# Fitting a nanobody to the helices of ribosomal protein bS16

How does a binder grip a surface where oily side chains sit among charged ones? Covering leucine or phenylalanine is usually favorable, but covering a neighboring glutamate or lysine strips away water that polar partners must replace. A mostly helical site on small ribosomal subunit protein bS16, from *Phytoplasma mali*, poses this problem.

Target sequence: MSVKIRLQRFGKHKKPFYRVVAINSKNSRDGKFLEILGTYEPLLGNINLNTKNIEKWLFYGAVPTLTVKNLINKQNKNNKS

Starting nanobody: EVQLVESGGGVVQPGGSLRLSCAASGSTDSIYAMYWYRQAAGIERELIATIFSSGNRFYVDSVKGRFTISRDNSENTMYLQMNSLRAEDTGLYYCAATTITDDGYDYYWGQGTLVTVSS

Predicted structure:
Amino acid sequence: MSVKIRLQRFGKHKKPFYRVVAINSKNSRDGKFLEILGTYEPLLGNINLNTKNIEKWLFYGAVPTLTVKNLINKQNKNNKS
Amino acid sequence: EVQLVESGGGVVQPGGSLRLSCAASGSTDSIYAMYWYRQAAGIERELIATIFSSGNRFYVDSVKGRFTISRDNSENTMYLQMNSLRAEDTGLYYCAATTITDDGYDYYWGQGTLVTVSS
């Protein structure tokens, strides 16, 4: 499977904002993503992940980056409390 | 560290049913997903079903509608209810789990339980 789940940065230099996306690894880094899976605002601590869609992609073999794994863990801890 | 032990395999006639169990022990609070894989002779191990800690469940097309994955968190046990079994379901069934912690993402495997579907 050549699909990855990774962050795309959009924010300003001191105010980062990220989208979490499924993307075909054969596309360029700035290429078209396959699906938007959530957002992350590190300065505010806001994590908004579409859990079911992420899990769908994981089931079909998408490979999350370490940063995405950490975001999933952080959101998962919030949901289990 | 997570340990996984499968049980429930056996010999059954076509059309029959079996329920597999996978008992998890150790650091089970960190489990993010649990899986069933199967391996027929001469074939690579294939993922057939996943249950995530969210409760969401996913199946490959060949088992959808016949197999049901479930998890009992109070007993730390995952199940695979297999109905309408066919000869091509014969194989060694493995459970697996992933954990996500601050230190990373780890995978754990059981040793497998044999399912034979024959008349």
């Amino acid at each position: 499977m050549s699909v990855k789940i990774r962050l795309q940065r959009f924010g300003k230099h001191k105010k980062p904002f990220y989208r979490v996306v499924a993307i075909n690894s054969k596309n360029s880094r700035d290429g078209k993503f396959l699906e938007i899976l959530g957002t992350y605002e590190p300065l505010l601590g806001n994590i908004n992940l579409n859990t079911k869609n992420i899990e769908k992609w994981l089931f079909y073999g998408a490979v999350p980056t370490l940063t995405v794994k950490n975001l999933i863990n952080k959101q998962n801890k919030n949901n289990k409390s | 560290e997570v340990q996984l032990v499968e049980s429930g395999g056996g010999v059954v006639q076509p059309g029959g049913s079996l329920r597999l169990s996978c008992a998890a022990s150790g650091s089970t609070d960190s489990i993010y997903a649990m899986y069933w894989y199967r391996q027929a002779a001469g074939i690579e191990r294939e993922l057939i079903a996943t249950i995530f800690s969210s409760g969401n469940r996913f199946y490959v097309d060949s088992v959808k509608g016949r197999f049901t994955i479930s998890r009992d968190n109070s007993e730390n046990t995952m199940y695979l209810q297999m109905n309408s079994l066919r000869a091509e379901d014969t194989g060694l069934y493995y459970c697996a789990a992933t954990t996500i912690t601050d230190d990373g993402y780890d995978y754990y495997w059981g040793q497998g339980t044999l399912v034979t579907v024959s008349s």

All structures and outcomes here are computed, so each verdict comes from a prediction rather than an experiment. Each candidate alters the parent sequence, the best nanobody so far, and is compared with it. Numbering is sequential along each chain, without an antibody scheme.

## 1. S54T and F58I

The binder's Ser54 hydrogen-bonds to target Glu55, while its Phe58 lies against target Glu55, Lys56 and Phe59. What happens when both become branched residues?

Computed binding goes down sharply, and no reliable pose emerges. Either change could be responsible.

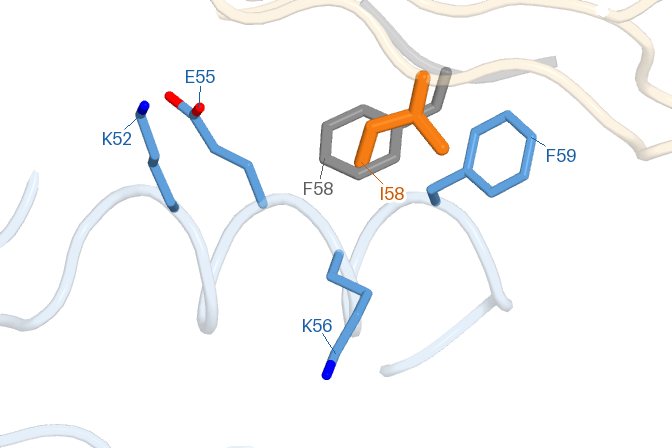
F58I beside target Lys52, Glu55, Lys56 and Phe59, with the old side chain gray, the new one orange and target residues blue. Throughout, dashed lines are the polar contacts of just the one model drawn; some don't hold up in repeat predictions, and the text doesn't count them.

## 2. F58Y and Y105V

Suppose Phe58 keeps the ring that meets that helix and gains a hydroxyl, while Tyr105, resting on target Lys69, shrinks to valine. What follows?

The predicted effect is strongly negative. The nanobody's placement is uncertain, so contacts offer no explanation.

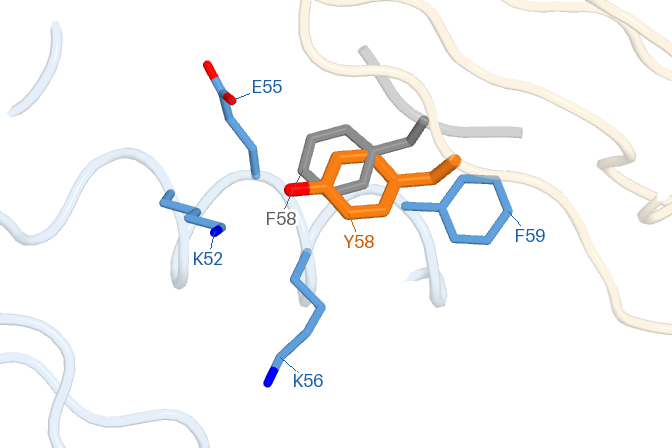
F58Y with target Lys52, Glu55, Lys56 and Phe59.

## 3. S54T and F58Y

Ser54 and Phe58 both meet target Glu55. How does adding a methyl to one and a hydroxyl to the other play out?

The pair is expected to reduce affinity greatly, leaving no dependable pose. Chemically similar residues need not be interchangeable.

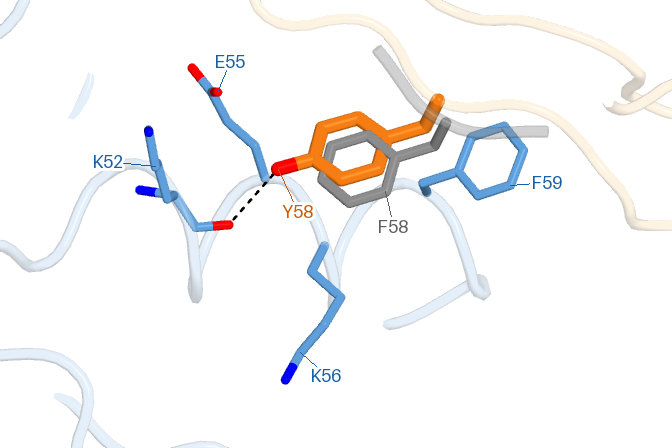
F58Y near target Lys52, Glu55, Lys56 and Phe59.

## 4. D29L and Y59K

The binder's Asp29 hydrogen-bonds through its backbone to target Lys80, and the binder's Tyr59 only grazes target Phe59. What do leucine and lysine do here?

Computed binding goes down. With the geometry unresolved, neither change can be singled out.

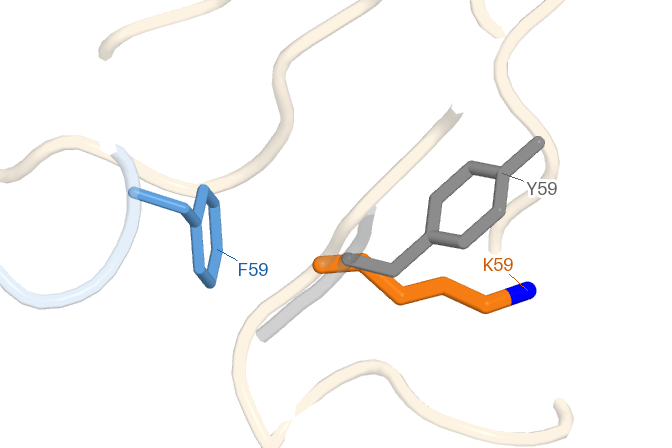
The binder's Y59K beside target Phe59.

## 5. D29W

Asp29 uses its backbone to reach target Lys80. Does it matter, then, if the side chain becomes tryptophan?

The predicted effect is negative, and the pose is uncertain. Aspartate may support the loop's shape or complement the target's lysines in a way that a nonpolar side chain cannot.

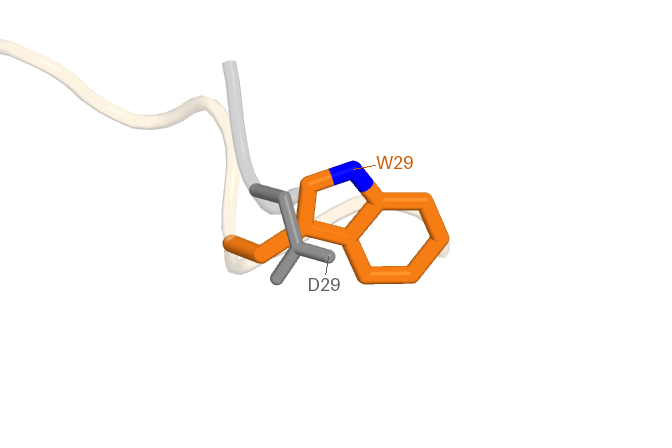
D29W, with no target residue close enough to draw.

## 6. D29Q and F58Q

What if glutamine replaces both Asp29, with its backbone bond to target Lys80, and Phe58, which covers target Glu55, Lys56 and Phe59?

This candidate is expected to reduce affinity substantially. Losing the aromatic face is a plausible cause, though it is not isolated and no trustworthy structure confirms it.

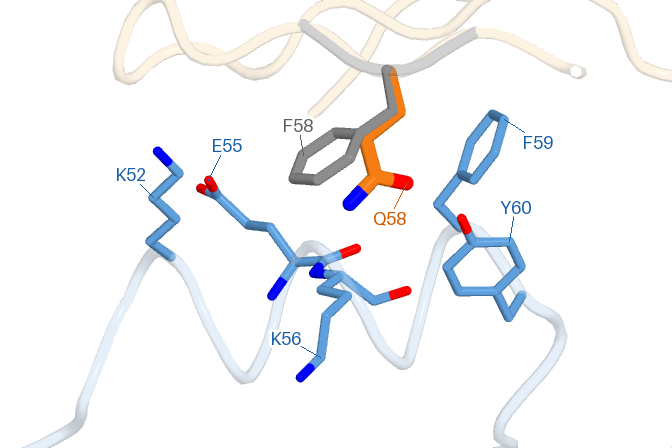
F58Q laid onto the parent's pose, with target Lys52, Glu55, Lys56, Phe59 and Tyr60.

## 7. Y105M and D106Y

In the binder's third loop, CDR3, Tyr105 leans on target Lys69, while Asp106 has no lasting target contact. How do methionine and tyrosine compare?

Computed binding goes up, and both changes enter the parent sequence. Met105 still meets target Lys69 and Tyr106 finds no steady partner, so the contacts leave the gain unexplained.

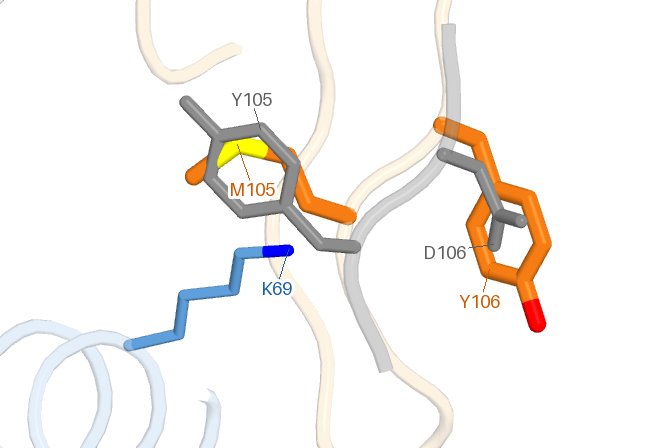
Y105M and D106Y with target Lys69.

## 8. M105F

Met105 offers target Lys69 a flexible chain. What does a rigid ring do instead?

It is expected to enhance affinity, and Phe105 is carried forward. The ring touches target Ile72 as well as Lys69, and that added nonpolar contact probably helps in this parent.

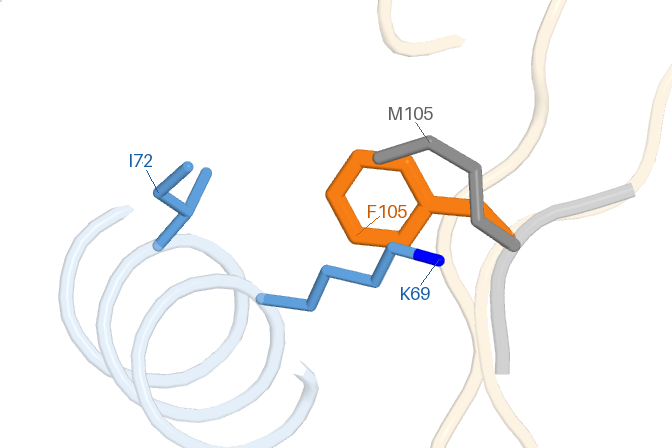
M105F with target Lys69 and Ile72.

## 9. F58Y

Return to Phe58, against target Glu55, Lys56 and Phe59. What does one added hydroxyl do on its own?

The predicted effect is strongly negative, with no convincing pose. The hydroxyl may be costly to remove from water or to fit against this helix, which could also account for candidates 2 and 3.

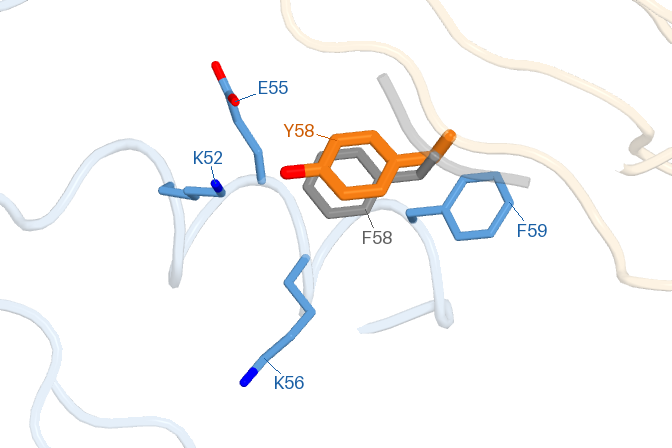
F58Y among target Lys52, Glu55, Lys56 and Phe59.

## 10. Y32N and D103Y

Tyr32 rests on target Leu58 and Ile72, while Asp103 has no stable target partner. What comes of removing a ring at the first and adding one at the second?

Computed binding drops steeply, and the complex is poorly defined. Uncovering the target's nonpolar patch may be the cause, although this pair cannot establish that.

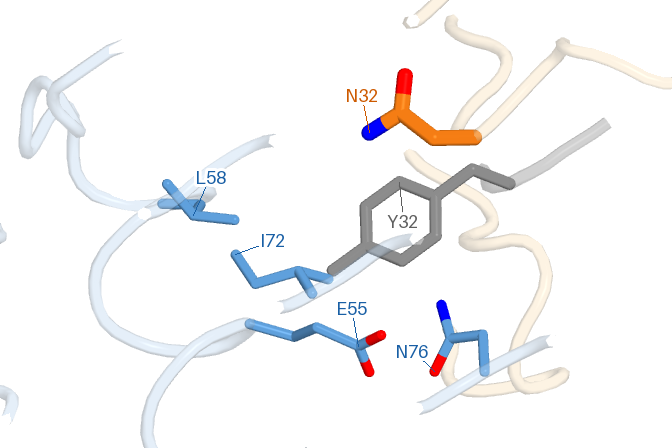
Y32N with target Glu55, Leu58, Ile72 and Asn76.

## 11. D103I and Y107K

Neither Asp103 nor Tyr107 touches the target consistently. Does exchanging them for isoleucine and lysine matter?

The predicted effect is positive, and both join the parent sequence. Ile103 sits against target Leu58 and makes a backbone hydrogen bond to target Lys69, while Lys107 has no steady contact.

Nearby, the binder's Ile100 gains contact with target Lys69, and its Thr101 moves a backbone bond from target Asn73 to Lys69. The binder gives up Asp102's salt bridge to target Lys77 and Val60's contact with target Phe59. Ile103 plausibly reseats the loop, but its share of the gain is not isolated.

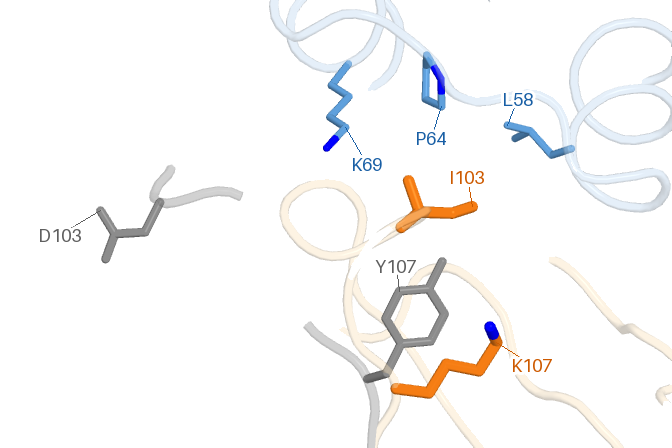
D103I and Y107K, with the old binder laid onto the new pose beside target Leu58, Pro64 and Lys69.

## 12. F52N and F105D

Phe52 lies across target Glu55 and Leu58, while Phe105 no longer holds a steady contact in this parent. What if both rings become small polar groups?

Computed binding goes down a long way. No clear pose is available to separate the two changes.

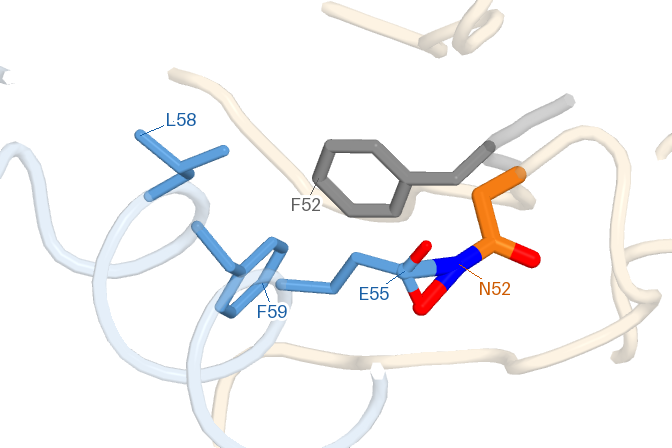
F52N with target Glu55, Leu58 and Phe59.

## 13. Y32N and T50N

Tyr32 covers target Leu58 and Ile72, and Thr50 touches target Phe59. How does asparagine fare at both positions?

The pair is expected to reduce affinity sharply. Asn50 still meets target Phe59, joined by the binder's Val60, but Asn32 loses contact. The binder's Thr101 and Ile103 lose their bonds to target Lys69, and Ile103 leaves target Leu58, suggesting a disturbance that spreads into CDR3.

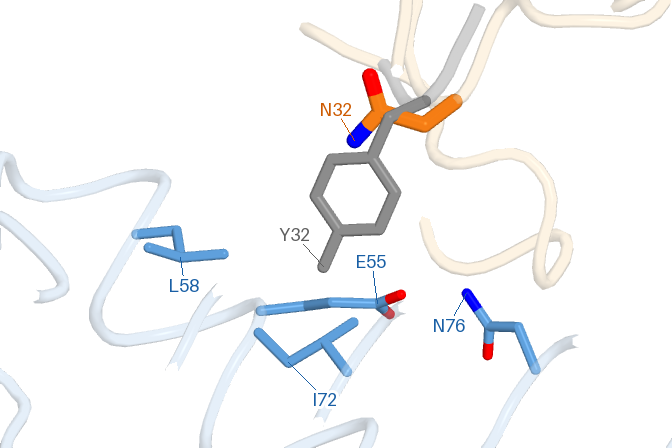
Y32N beside target Glu55, Leu58, Ile72 and Asn76.

## 14. F58Y and F105Y

Phe58 contacts target Glu55, Lys56 and Phe59, whereas Phe105 lacks a regular partner. What happens when each gains a hydroxyl?

The predicted effect is negative. Yet Tyr58 keeps those contacts and adds hydrogen bonds to target Glu55 and the backbone of target Lys52, while Tyr105 reaches target Lys69. Perhaps the new bonds do not repay the cost of displacing water.

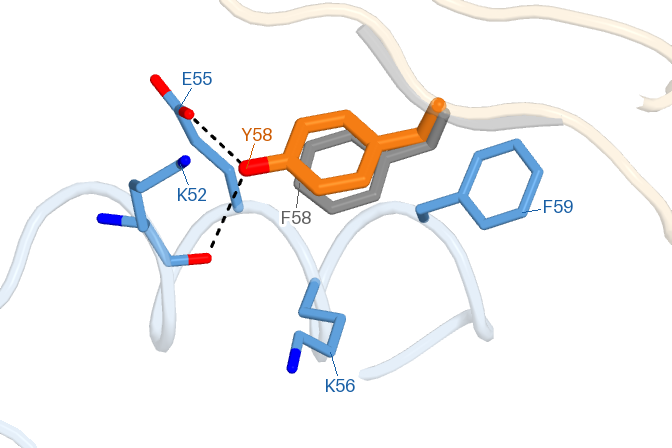
F58Y alongside target Lys52, Glu55, Lys56 and Phe59.

## 15. F105D

Phe105 makes no persistent target contact. What does a negative charge there do by itself?

Computed binding is essentially unchanged, and the parent sequence keeps Phe105. Asp105 forms a salt bridge with target Lys69, possibly too exposed to add much, and the binder's Val60 touches target Phe59. This points to F52N as the likely liability in candidate 12.

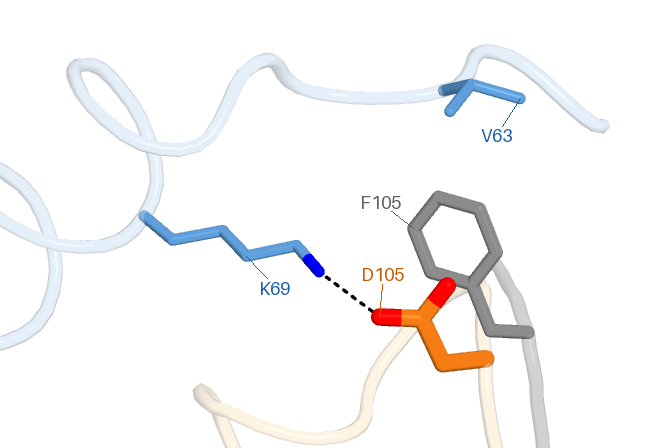
F105D with target Val63 and Lys69.

## 16. Y32N

What if Tyr32, lying on target Leu58 and Ile72, becomes asparagine with nothing else altered?

The predicted effect is large and negative. Asn32 disengages, and the binder's Thr101 and Ile103 lose the same contacts as in candidate 13. Links from Asp29 to target Lys80 and from Asp102 to target Lys77 return without compensating. The ring probably both covers the nonpolar patch and supports CDR3.

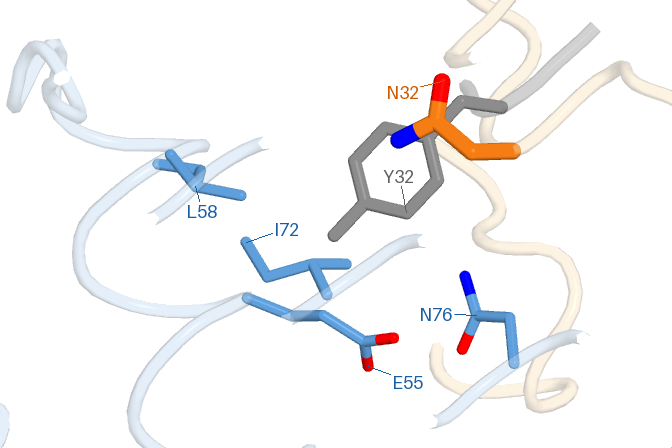
Y32N near target Glu55, Leu58, Ile72 and Asn76.

## 17. S54N and I103N

Ser54 hydrogen-bonds to target Glu55, and Ile103 engages target Leu58 and Lys69. What do two asparagines make of these roles?

Computed binding goes down. Asn54 keeps the hydrogen bond, but Asn103 loses its hold, and CDR3 reverts to its earlier bonds with target Asn73 and Lys77. That suggests Ile103 anchors the loop, though S54N may contribute to the loss.

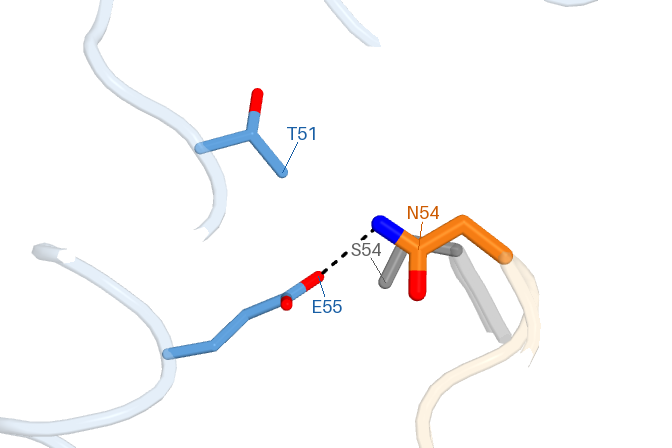
S54N with target Thr51 and Glu55.

## 18. S54I and F58R

Ser54 offers target Glu55 a hydroxyl, and Phe58 spans target Glu55, Lys56 and Phe59. What if the first turns nonpolar and the second positive?

The changes are expected to reduce affinity greatly, and the binding arrangement is unclear. Isoleucine cannot make serine's side-chain bond and arginine may be repelled by the target's lysines, so either could matter.

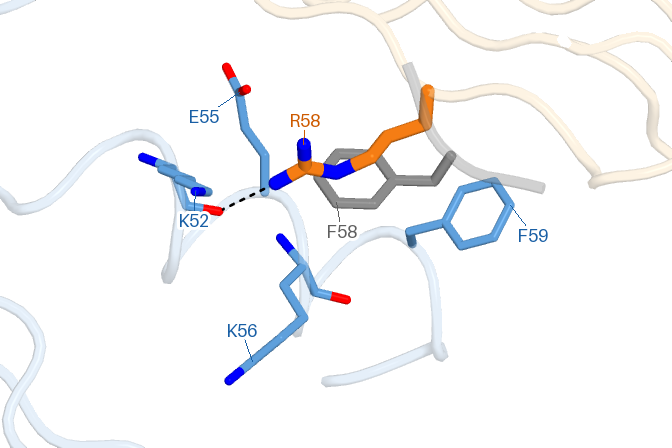
F58R with target Lys52, Glu55, Lys56 and Phe59.

## What does this target want from a binder?

The best design is candidate 11, with computed binding far above that of the start. It carries D103I, Y105F (by way of methionine), D106Y and Y107K.

Final sequence: EVQLVESGGGVVQPGGSLRLSCAASGSTDSIYAMYWYRQAAGIERELIATIFSSGNRFYVDSVKGRFTISRDNSENTMYLQMNSLRAEDTGLYYCAATTITDIGFYKYWGQGTLVTVSS

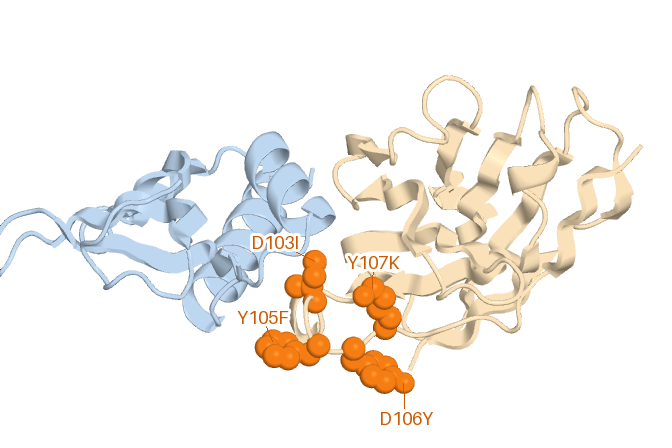
The final complex, with the target pale blue, the binder pale orange and side chains that differ from the start as orange spheres.

The predictions favor an aromatic core on the binder: Tyr32 over target Leu58 and Ile72, Phe52 over target Glu55 and Leu58, and Phe58 against target Glu55, Lys56 and Phe59. Around it, the binder's polar Ser54 and Asn56 hydrogen-bond to target Glu55, while its Leu47 and Thr50 flank target Phe59, although none of these four is tested alone.

In CDR3, they favor a design with nonpolar Ile103 on target Leu58, Ile100 against target Lys69 and Asn73, and backbone bonds from Thr101 and Ile103 to target Lys69. With the loop seated this way, binder position 105 accepts phenylalanine or aspartate about equally.

They disfavor asparagine at binder position 32 and probably at 52 and 103, as well as tryptophan at 29. Every candidate that replaces Phe58 fares worse, even one in which tyrosine adds hydrogen bonds. At this site, predicted affinity appears to depend more on well-fitted nonpolar surfaces than on extra polar contacts.